# A nanobody against a glycosyl hydrolase-like 10 domain protein

## The starting design

The starting design is a 124-residue nanobody that lays its CDR3 loop along a strand of the target and rests against a neighbouring helix. The target is a glycosyl hydrolase-like 10 domain-containing protein from Roseburia sp. AM59-24XD.

Target sequence: MINKMVQTIYSTVKKQDEKLLFGISPAGNIEYAESLGCDLATWLSEDGYIDYIVPQIYWSDQYRMGRKVTSLYTNRLNKWVNLNKNNTSMYIGLATYRAGTYSSSDLGWRRKNNNLVSQIKKEKAAGCDGFVLFSSSYMYHSRAAKEMKNYRNYIR

Starting nanobody: QVQLVESGGGLVQPGGSLRLSCAASGFTDSIAIMAWFRQAPGKEREGVSWLQFDGGIPTYVDSVKDRFTISRHNANNTVYLQMNMLKPEDTAIYYCAAFVLPPPDRFVILFIYWGQGTQVTVSS

In silico complex, binder last:
Amino acid sequence: MINKMVQTIYSTVKKQDEKLLFGISPAGNIEYAESLGCDLATWLSEDGYIDYIVPQIYWSDQYRMGRKVTSLYTNRLNKWVNLNKNNTSMYIGLATYRAGTYSSSDLGWRRKNNNLVSQIKKEKAAGCDGFVLFSSSYMYHSRAAKEMKNYRNYIR
Amino acid sequence: QVQLVESGGGLVQPGGSLRLSCAASGFTDSIAIMAWFRQAPGKEREGVSWLQFDGGIPTYVDSVKDRFTISRHNANNTVYLQMNMLKPEDTAIYYCAAFVLPPPDRFVILFIYWGQGTQVTVSS
């Protein structure tokens, strides 16, 4: 069912202008995205669905899962890269809105100001095509200032 | 604040009818598709029907064809699912979904938003 909706939208976009690139931004937890009807393996392997994908990998590499602190960003990034067997263009969605925030489970954002830089280095090393900051309104927020200073220094 | 609110669920006898509604509010970008999904106990969520807001013909899964009708209110972002000749197999939580396309530049990206669901129970 959702595959047919995606194909319909893809066709409509391409009929309007063949040069437009069509993509989808699913949840970064693959099992969760699939439970909502996203047939990610098909979209990444067959023509007529997407030109690119932007997984929302909105966790740090210091994430508390039960008793353990895990590298959740890296673990989920690797799962997406492994799923992408036909090298569909992949841009990683990053959580700028988490910069400088407190979370009892996502410890990296409160403890460090190099989360975005570290995440960008890892997606590049994994062979991804880039990243998308979610969202641009938080790039100038005072809470994010230290994180964004490190980000801007990195990308100059 | 983006919001999808389903209503109209309930308990009905086999052969009965219900009308679900989904009101969409807070969307600043164009909604391309409004859809109904359902999730029966112990099963994965499945699509039921969808409607393209640019004037496409409504689509239905085979199991509900000729019994369910999706429609929309012209003045707002509200869609309806008229469910007739209901069967026990139609028992599920019914979810509204909105497929949203922000204004394009070179890159067109699809966002999907979900409602919280409304329960439909068909039993004798």

Residues are numbered sequentially along each chain, not by an antibody scheme. In CDR3, Arg106, Val108 and Leu110 form backbone hydrogen bonds with the strand at target Leu21 and Gly23, while Phe107 and Ile109 lie against target Tyr52. The nanobody's Ile33, Ala35, Phe37, Trp50, Phe99 and Leu101 cover the helix around target Met5 and Ile9.

All structures and outcomes are computed, not measured: each effect comes from comparing how predicted interfaces score. Every mutant of the nanobody is built on the running best and replaces it only by ranking better.

## CDR3 along the target strand

The first mutant changes Ile109 to Pro and Leu110 to Thr. Ile109 touches target Ile24, Ser25, Tyr52 and Val54, and Leu110 sits against target Ile9, Phe22 and Ile24. The mutant ranks far worse, and the prediction cannot place it reliably. Proline may distort the paired backbone, and threonine offers less nonpolar surface, so either could be responsible.

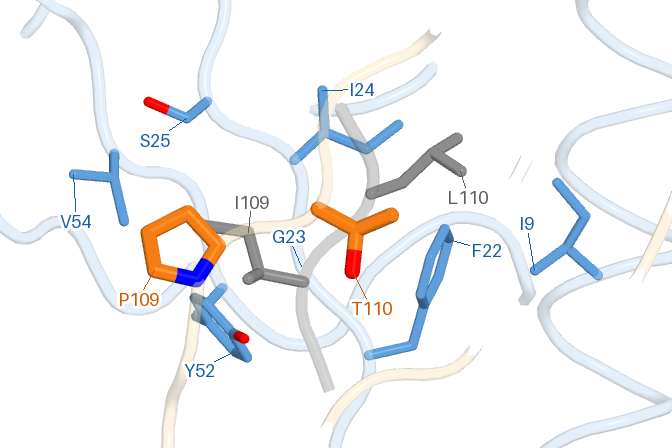
Ile109 to Pro and Leu110 to Thr near target Ile9, Phe22, Ile24 and Tyr52, with old side chains in gray, new ones in orange and target residues in blue. Throughout, dashed lines are the polar contacts of just the one model drawn; the discussion ignores those that don't recur across predictions.

Pro103 to Lys is paired with Phe107 to Tyr. The proline has no lasting contact with the target, whereas the phenylalanine lies on target Leu21 and Tyr52. The modelled interface improves, and both mutations enter the running best. Tyr107 keeps the same partners and Lys103 finds none, so the contacts leave the gain unexplained.

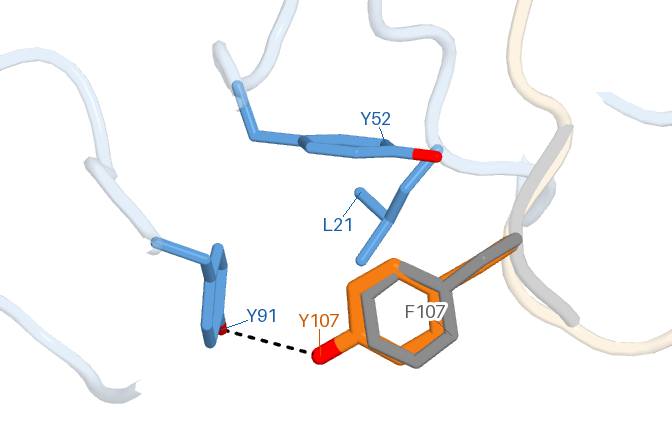
Phe107 to Tyr beside target Leu21, Tyr52 and Tyr91.

Phe99 to Leu and Tyr107 to Leu replace two rings, the first touching target Ile2, Met5 and Ile9, the second target Leu21 and Tyr52. The predicted effect is negative. Leu107 retains both partners, but Leu99 reaches only target Met5, suggesting that leucine is too small to span this face of the helix.

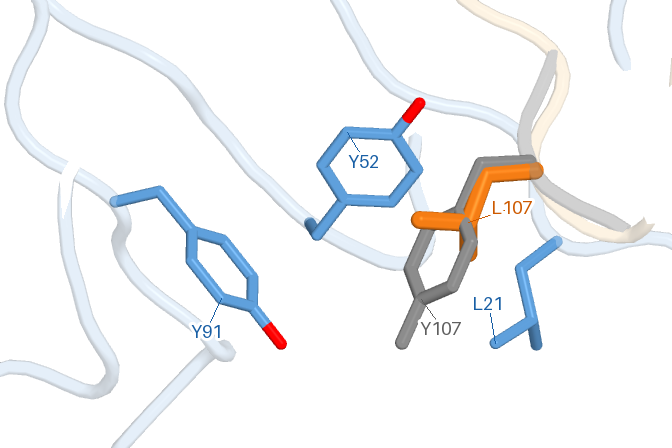
Tyr107 to Leu, shown with target Leu21, Tyr52 and Tyr91.

Another mutant combines Ile109 to Lys with Leu110 to Tyr. Ile109 runs along target Gly23 to Ser25 and meets target Tyr52 and Val54, while Leu110 lies among target Ile9, Phe22 and Ile24. The modelled interaction gets much weaker, and no dependable arrangement emerges. A bulky, polar-tipped ring probably fits the leucine's site poorly, although the lysine's charge may contribute.

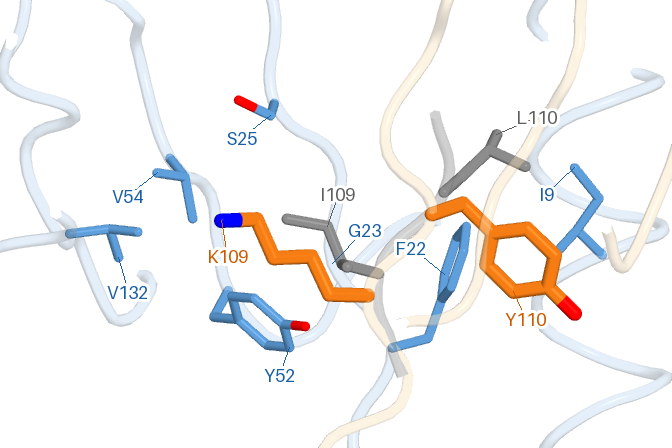
Ile109 to Lys and Leu110 to Tyr among target Ile9, Phe22, Ser25, Tyr52 and Val54.

## Where the helix meets the strand

Leu101 to Asn alters a residue resting on target Ile9, and Ile109 to Val shortens the side chain between the strand and target Tyr52 and Val54. This mutant ranks worse. Asn101 loses hold of the helix, Val109 no longer reaches target Ser25 or Val54, and the backbone bond from Arg106 to target Leu21 disappears. Reduced nonpolar packing plausibly outweighs a new contact between Phe111 and target Gln56.

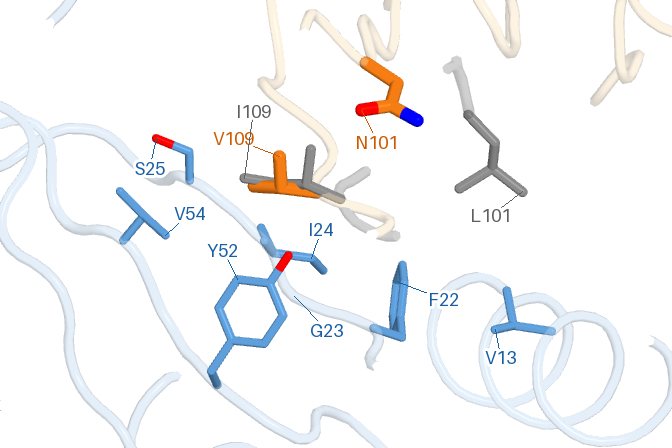
Leu101 to Asn and Ile109 to Val with target Val13, Phe22, Ile24 and Tyr52.

Ile33 to Phe and Leu101 to Phe enlarge two residues that both touch target Ile9. The modelled interface deteriorates. Both rings keep that contact and Phe33 adds target Met5, but Phe99 loses target Ile2. The extra bulk may shift the way the helix sits against the nanobody.

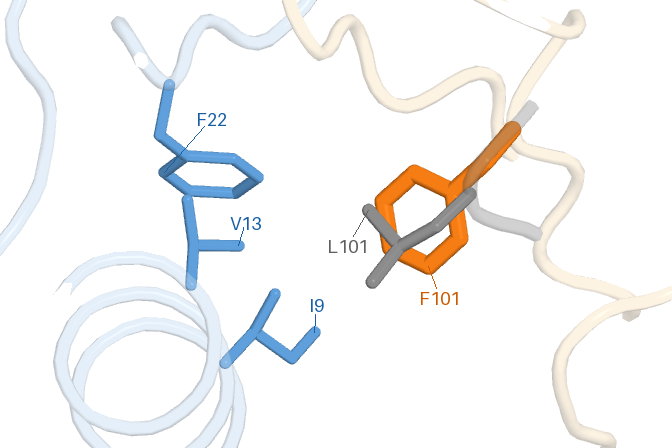
Leu101 to Phe near target Ile9, Val13 and Phe22.

Thr28 to Phe in CDR1 comes with Gln52 to Arg in CDR2. Thr28 has no regular partner, and Gln52 only grazes target Thr8 and Thr12. Here the modelled interaction gets stronger, and both mutations are carried forward. Phe28 stays unengaged and Arg52 brushes the same threonines. Arginine's length could help it reach their hydroxyl groups, but the contacts at this stage show no clear cause.

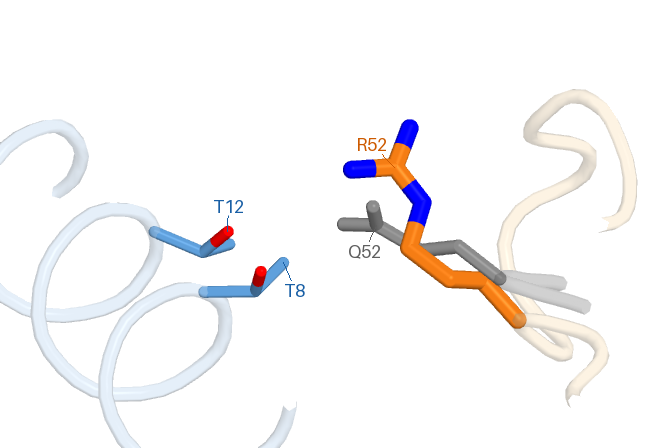
Gln52 to Arg beside target Thr8 and Thr12.

Leu101 to Gly is tested with Tyr107 to Val. Leu101 now touches target Ile9 and Phe22, and Tyr107 still covers target Leu21 and Tyr52. The pair ranks worse. Gly101 makes no stable contact, Val107 keeps only target Leu21, and both Ile109 and Leu110 lose target Ile24. Removing so much side chain probably loosens the seating of the loop.

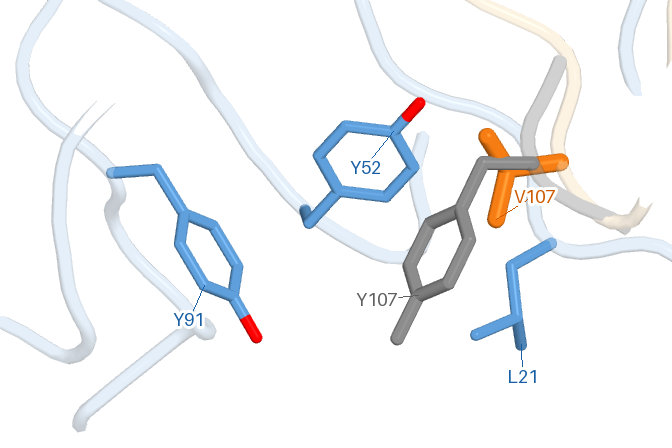
Tyr107 to Val with target Leu21, Tyr52 and Tyr91.

Ile33 to Val and Leu110 to Trp change two neighbours of target Ile9, of which Leu110 also touches target Phe22 and Ile24 and bonds through its backbone to target Gly23 and Ser25. The predicted effect is strongly negative, leaving the nanobody's position uncertain. Tryptophan may be too large for the space between helix and strand, though its effect cannot be separated from the valine's.

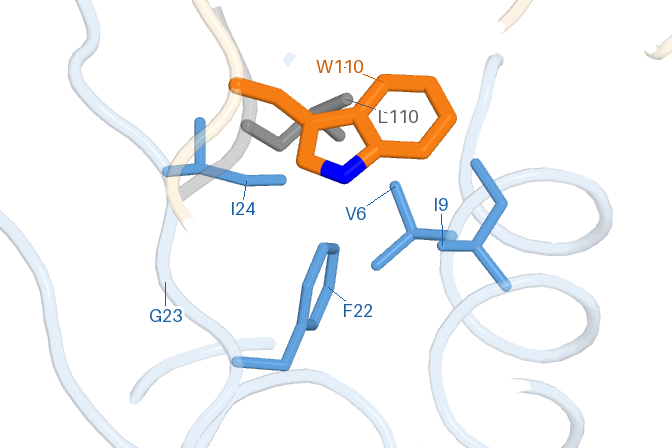
Leu110 to Trp amid target Val6, Ile9, Phe22 and Ile24.

## The flanks of the paired segment

Tyr107 to Arg and Phe111 to Thr replace the rings lying on target Leu21 and Tyr52 and on target Ser25 and Phe134, respectively. The modelled interaction weakens. Arg107 keeps both partners, but Thr111 holds neither. Losing the ring at 111 is a plausible cause, and new contacts elsewhere, including Pro104 with target Leu20, do not compensate.

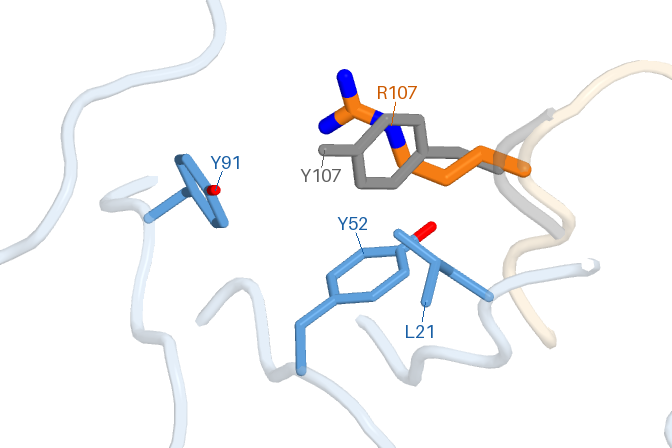
Tyr107 to Arg next to target Leu21, Tyr52 and Tyr91.

Pro102 to Met changes a residue with no persistent target contact, while Tyr107 to Phe restores the original ring on target Leu21 and Tyr52. The modelled interface improves greatly, and this mutant becomes the running best. Phe107 keeps those partners and Met102 gains none. Elsewhere Ala32 meets target Ile9 and Val108 regains target Phe22, while Ile109 retains only target Tyr52. Removing the proline may let the loop settle differently, but neither mutation is tested alone.

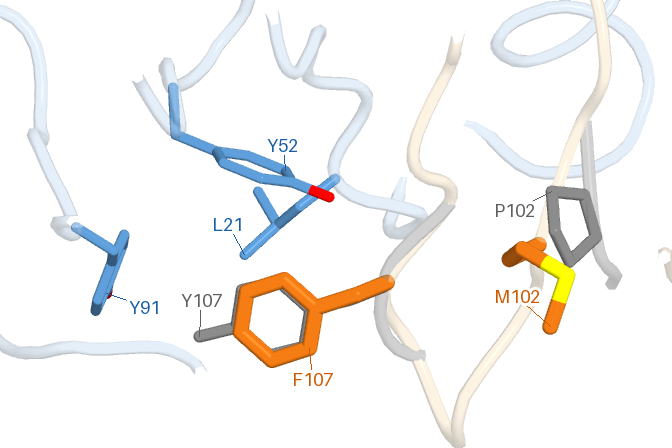
Pro102 to Met and Tyr107 to Phe, with target Leu21, Tyr52 and Tyr91.

## The helix face and the centre of the strand

Trp50 to Met is combined with Leu110 to Phe. Trp50 covers target Met1, Met5 and Thr8, and Leu110 occupies its site among target Ile9, Phe22 and Ile24. The result ranks far worse. Phe110 preserves the leucine's contacts, but Met50 touches only target Met5, and Ala32, Ala35 and Phe37 all lose helix contacts. Either the loss of the broad indole or a wedging effect of Phe110 could displace the helix.

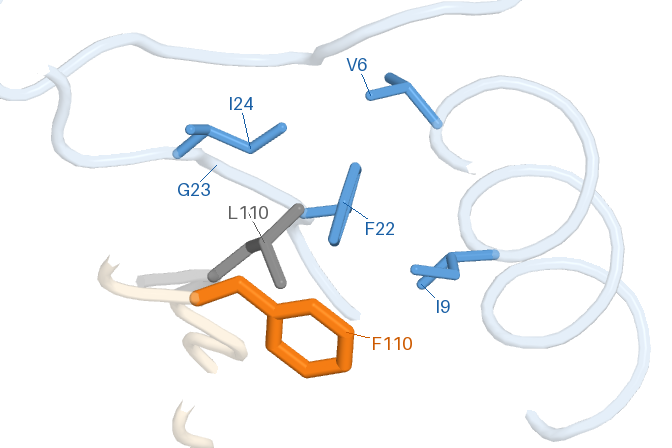
Leu110 to Phe beside target Val6, Ile9, Phe22 and Ile24.

The same two residues, starting from the same contacts, undergo Trp50 to Val and Leu110 to Gln. The modelled interface deteriorates sharply, with no trustworthy placement. Valine would cover little of the helix, and glutamine would bring a polar amide into nonpolar surroundings.

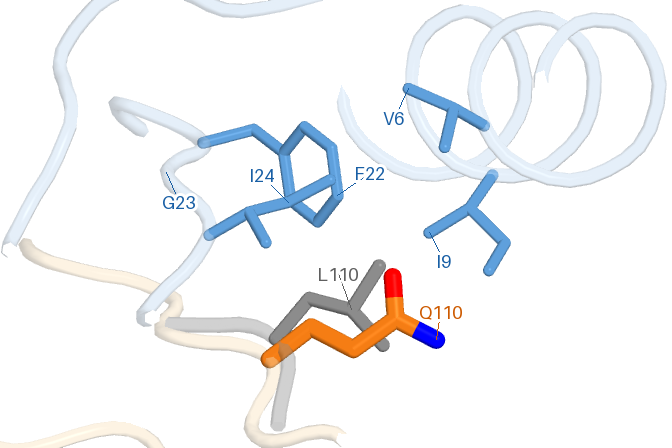
Leu110 to Gln with target Val6, Ile9, Phe22 and Ile24.

Ile33 to Val and Ile109 to Val each remove one carbon, from a residue on target Met5 and Ile9 and from one on target Tyr52, respectively. The modelled interaction becomes far weaker. Val33 only skims target Met5, Val109 touches target Ile24 instead of its former partner, and Ala32, Ala35 and Phe37 lose helix contacts. Such widespread loss suggests that the packing depends on a close fit.

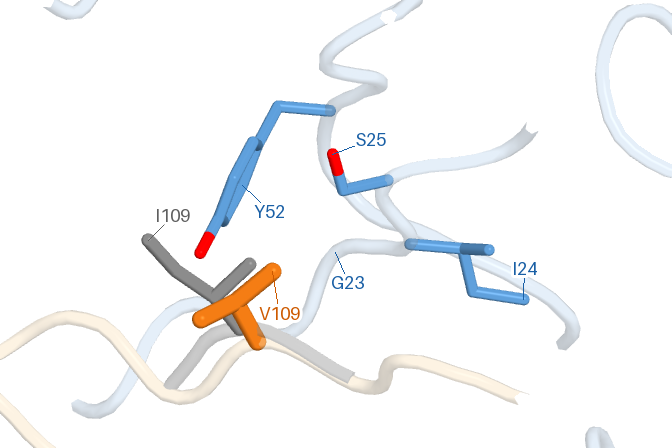
Ile109 to Val near target Gly23, Ile24, Ser25 and Tyr52.

Phe99 to Ala removes the ring spanning target Ile2, Met5 and Ile9, and Ile109 to Arg replaces the side chain on target Tyr52. The predicted effect is negative. Ala99 scarcely reaches the helix and Phe111 loses target Phe134, while Arg109 hydrogen-bonds to target Ser25 and touches target Val54. Position 109 can apparently house a charged residue, so lost helix packing may account for the decline.

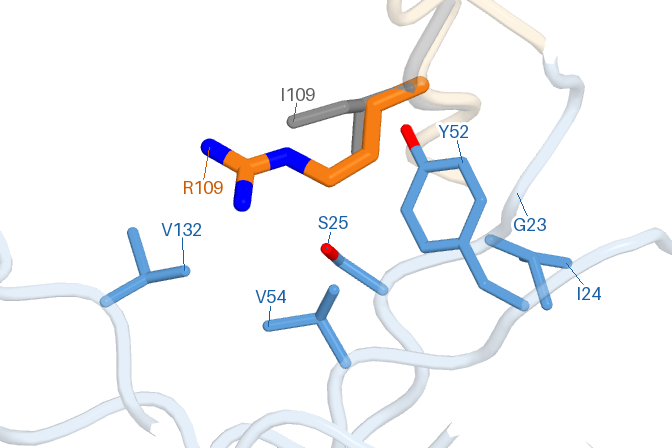
Ile109 to Arg among target Ser25, Tyr52, Val54 and Val132.

## The interface as a whole

The best design carries Thr28 to Phe, Gln52 to Arg, Pro102 to Met and Pro103 to Lys, with Phe107 restored. It ranks far better than the start, and its interface is confidently predicted.

Final nanobody: QVQLVESGGGLVQPGGSLRLSCAASGFFDSIAIMAWFRQAPGKEREGVSWLRFDGGIPTYVDSVKDRFTISRHNANNTVYLQMNMLKPEDTAIYYCAAFVLMKPDRFVILFIYWGQGTQVTVSS

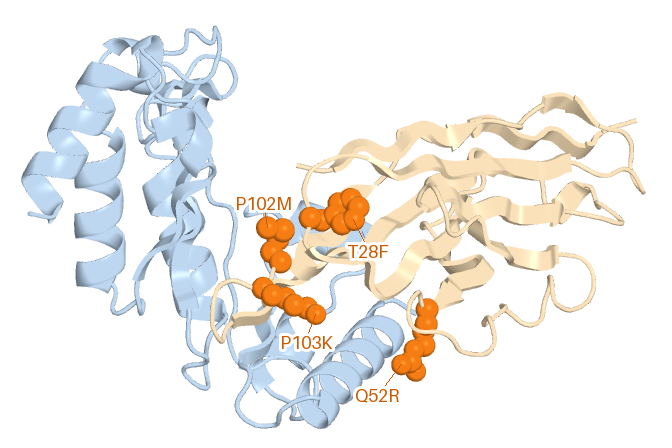
The final complex, with the target in pale blue, the nanobody in pale orange and side chains that differ from the start as orange spheres.

The predictions favor a binder that pairs its backbone with the target strand through positions 106, 108 and 110 and encloses the helix in closely fitted nonpolar side chains. Along the strand, they favor an aromatic ring at 107, isoleucine at 109, leucine at 110 and phenylalanine at 111, around the unvaried Val108. Every mutant lacking Leu110 ranks far worse, although each carries a second mutation. Against the helix, they favor the broad rings of Trp50 and Phe99 beside the medium-sized Ile33 and Leu101.

The changes to avoid, on this predicted evidence, are shrinking these side chains, enlarging those at 33, 101 or 110, and replacing the aliphatic ones with polar residues. The retained mutations lie around this core, and among them only Arg52 steadily contacts the target in the final model, resting on target Thr8 and hydrogen-bonding to target Thr12. The predictions thus favor keeping the hydrophobic core intact while varying its polar rim and the adjoining loops.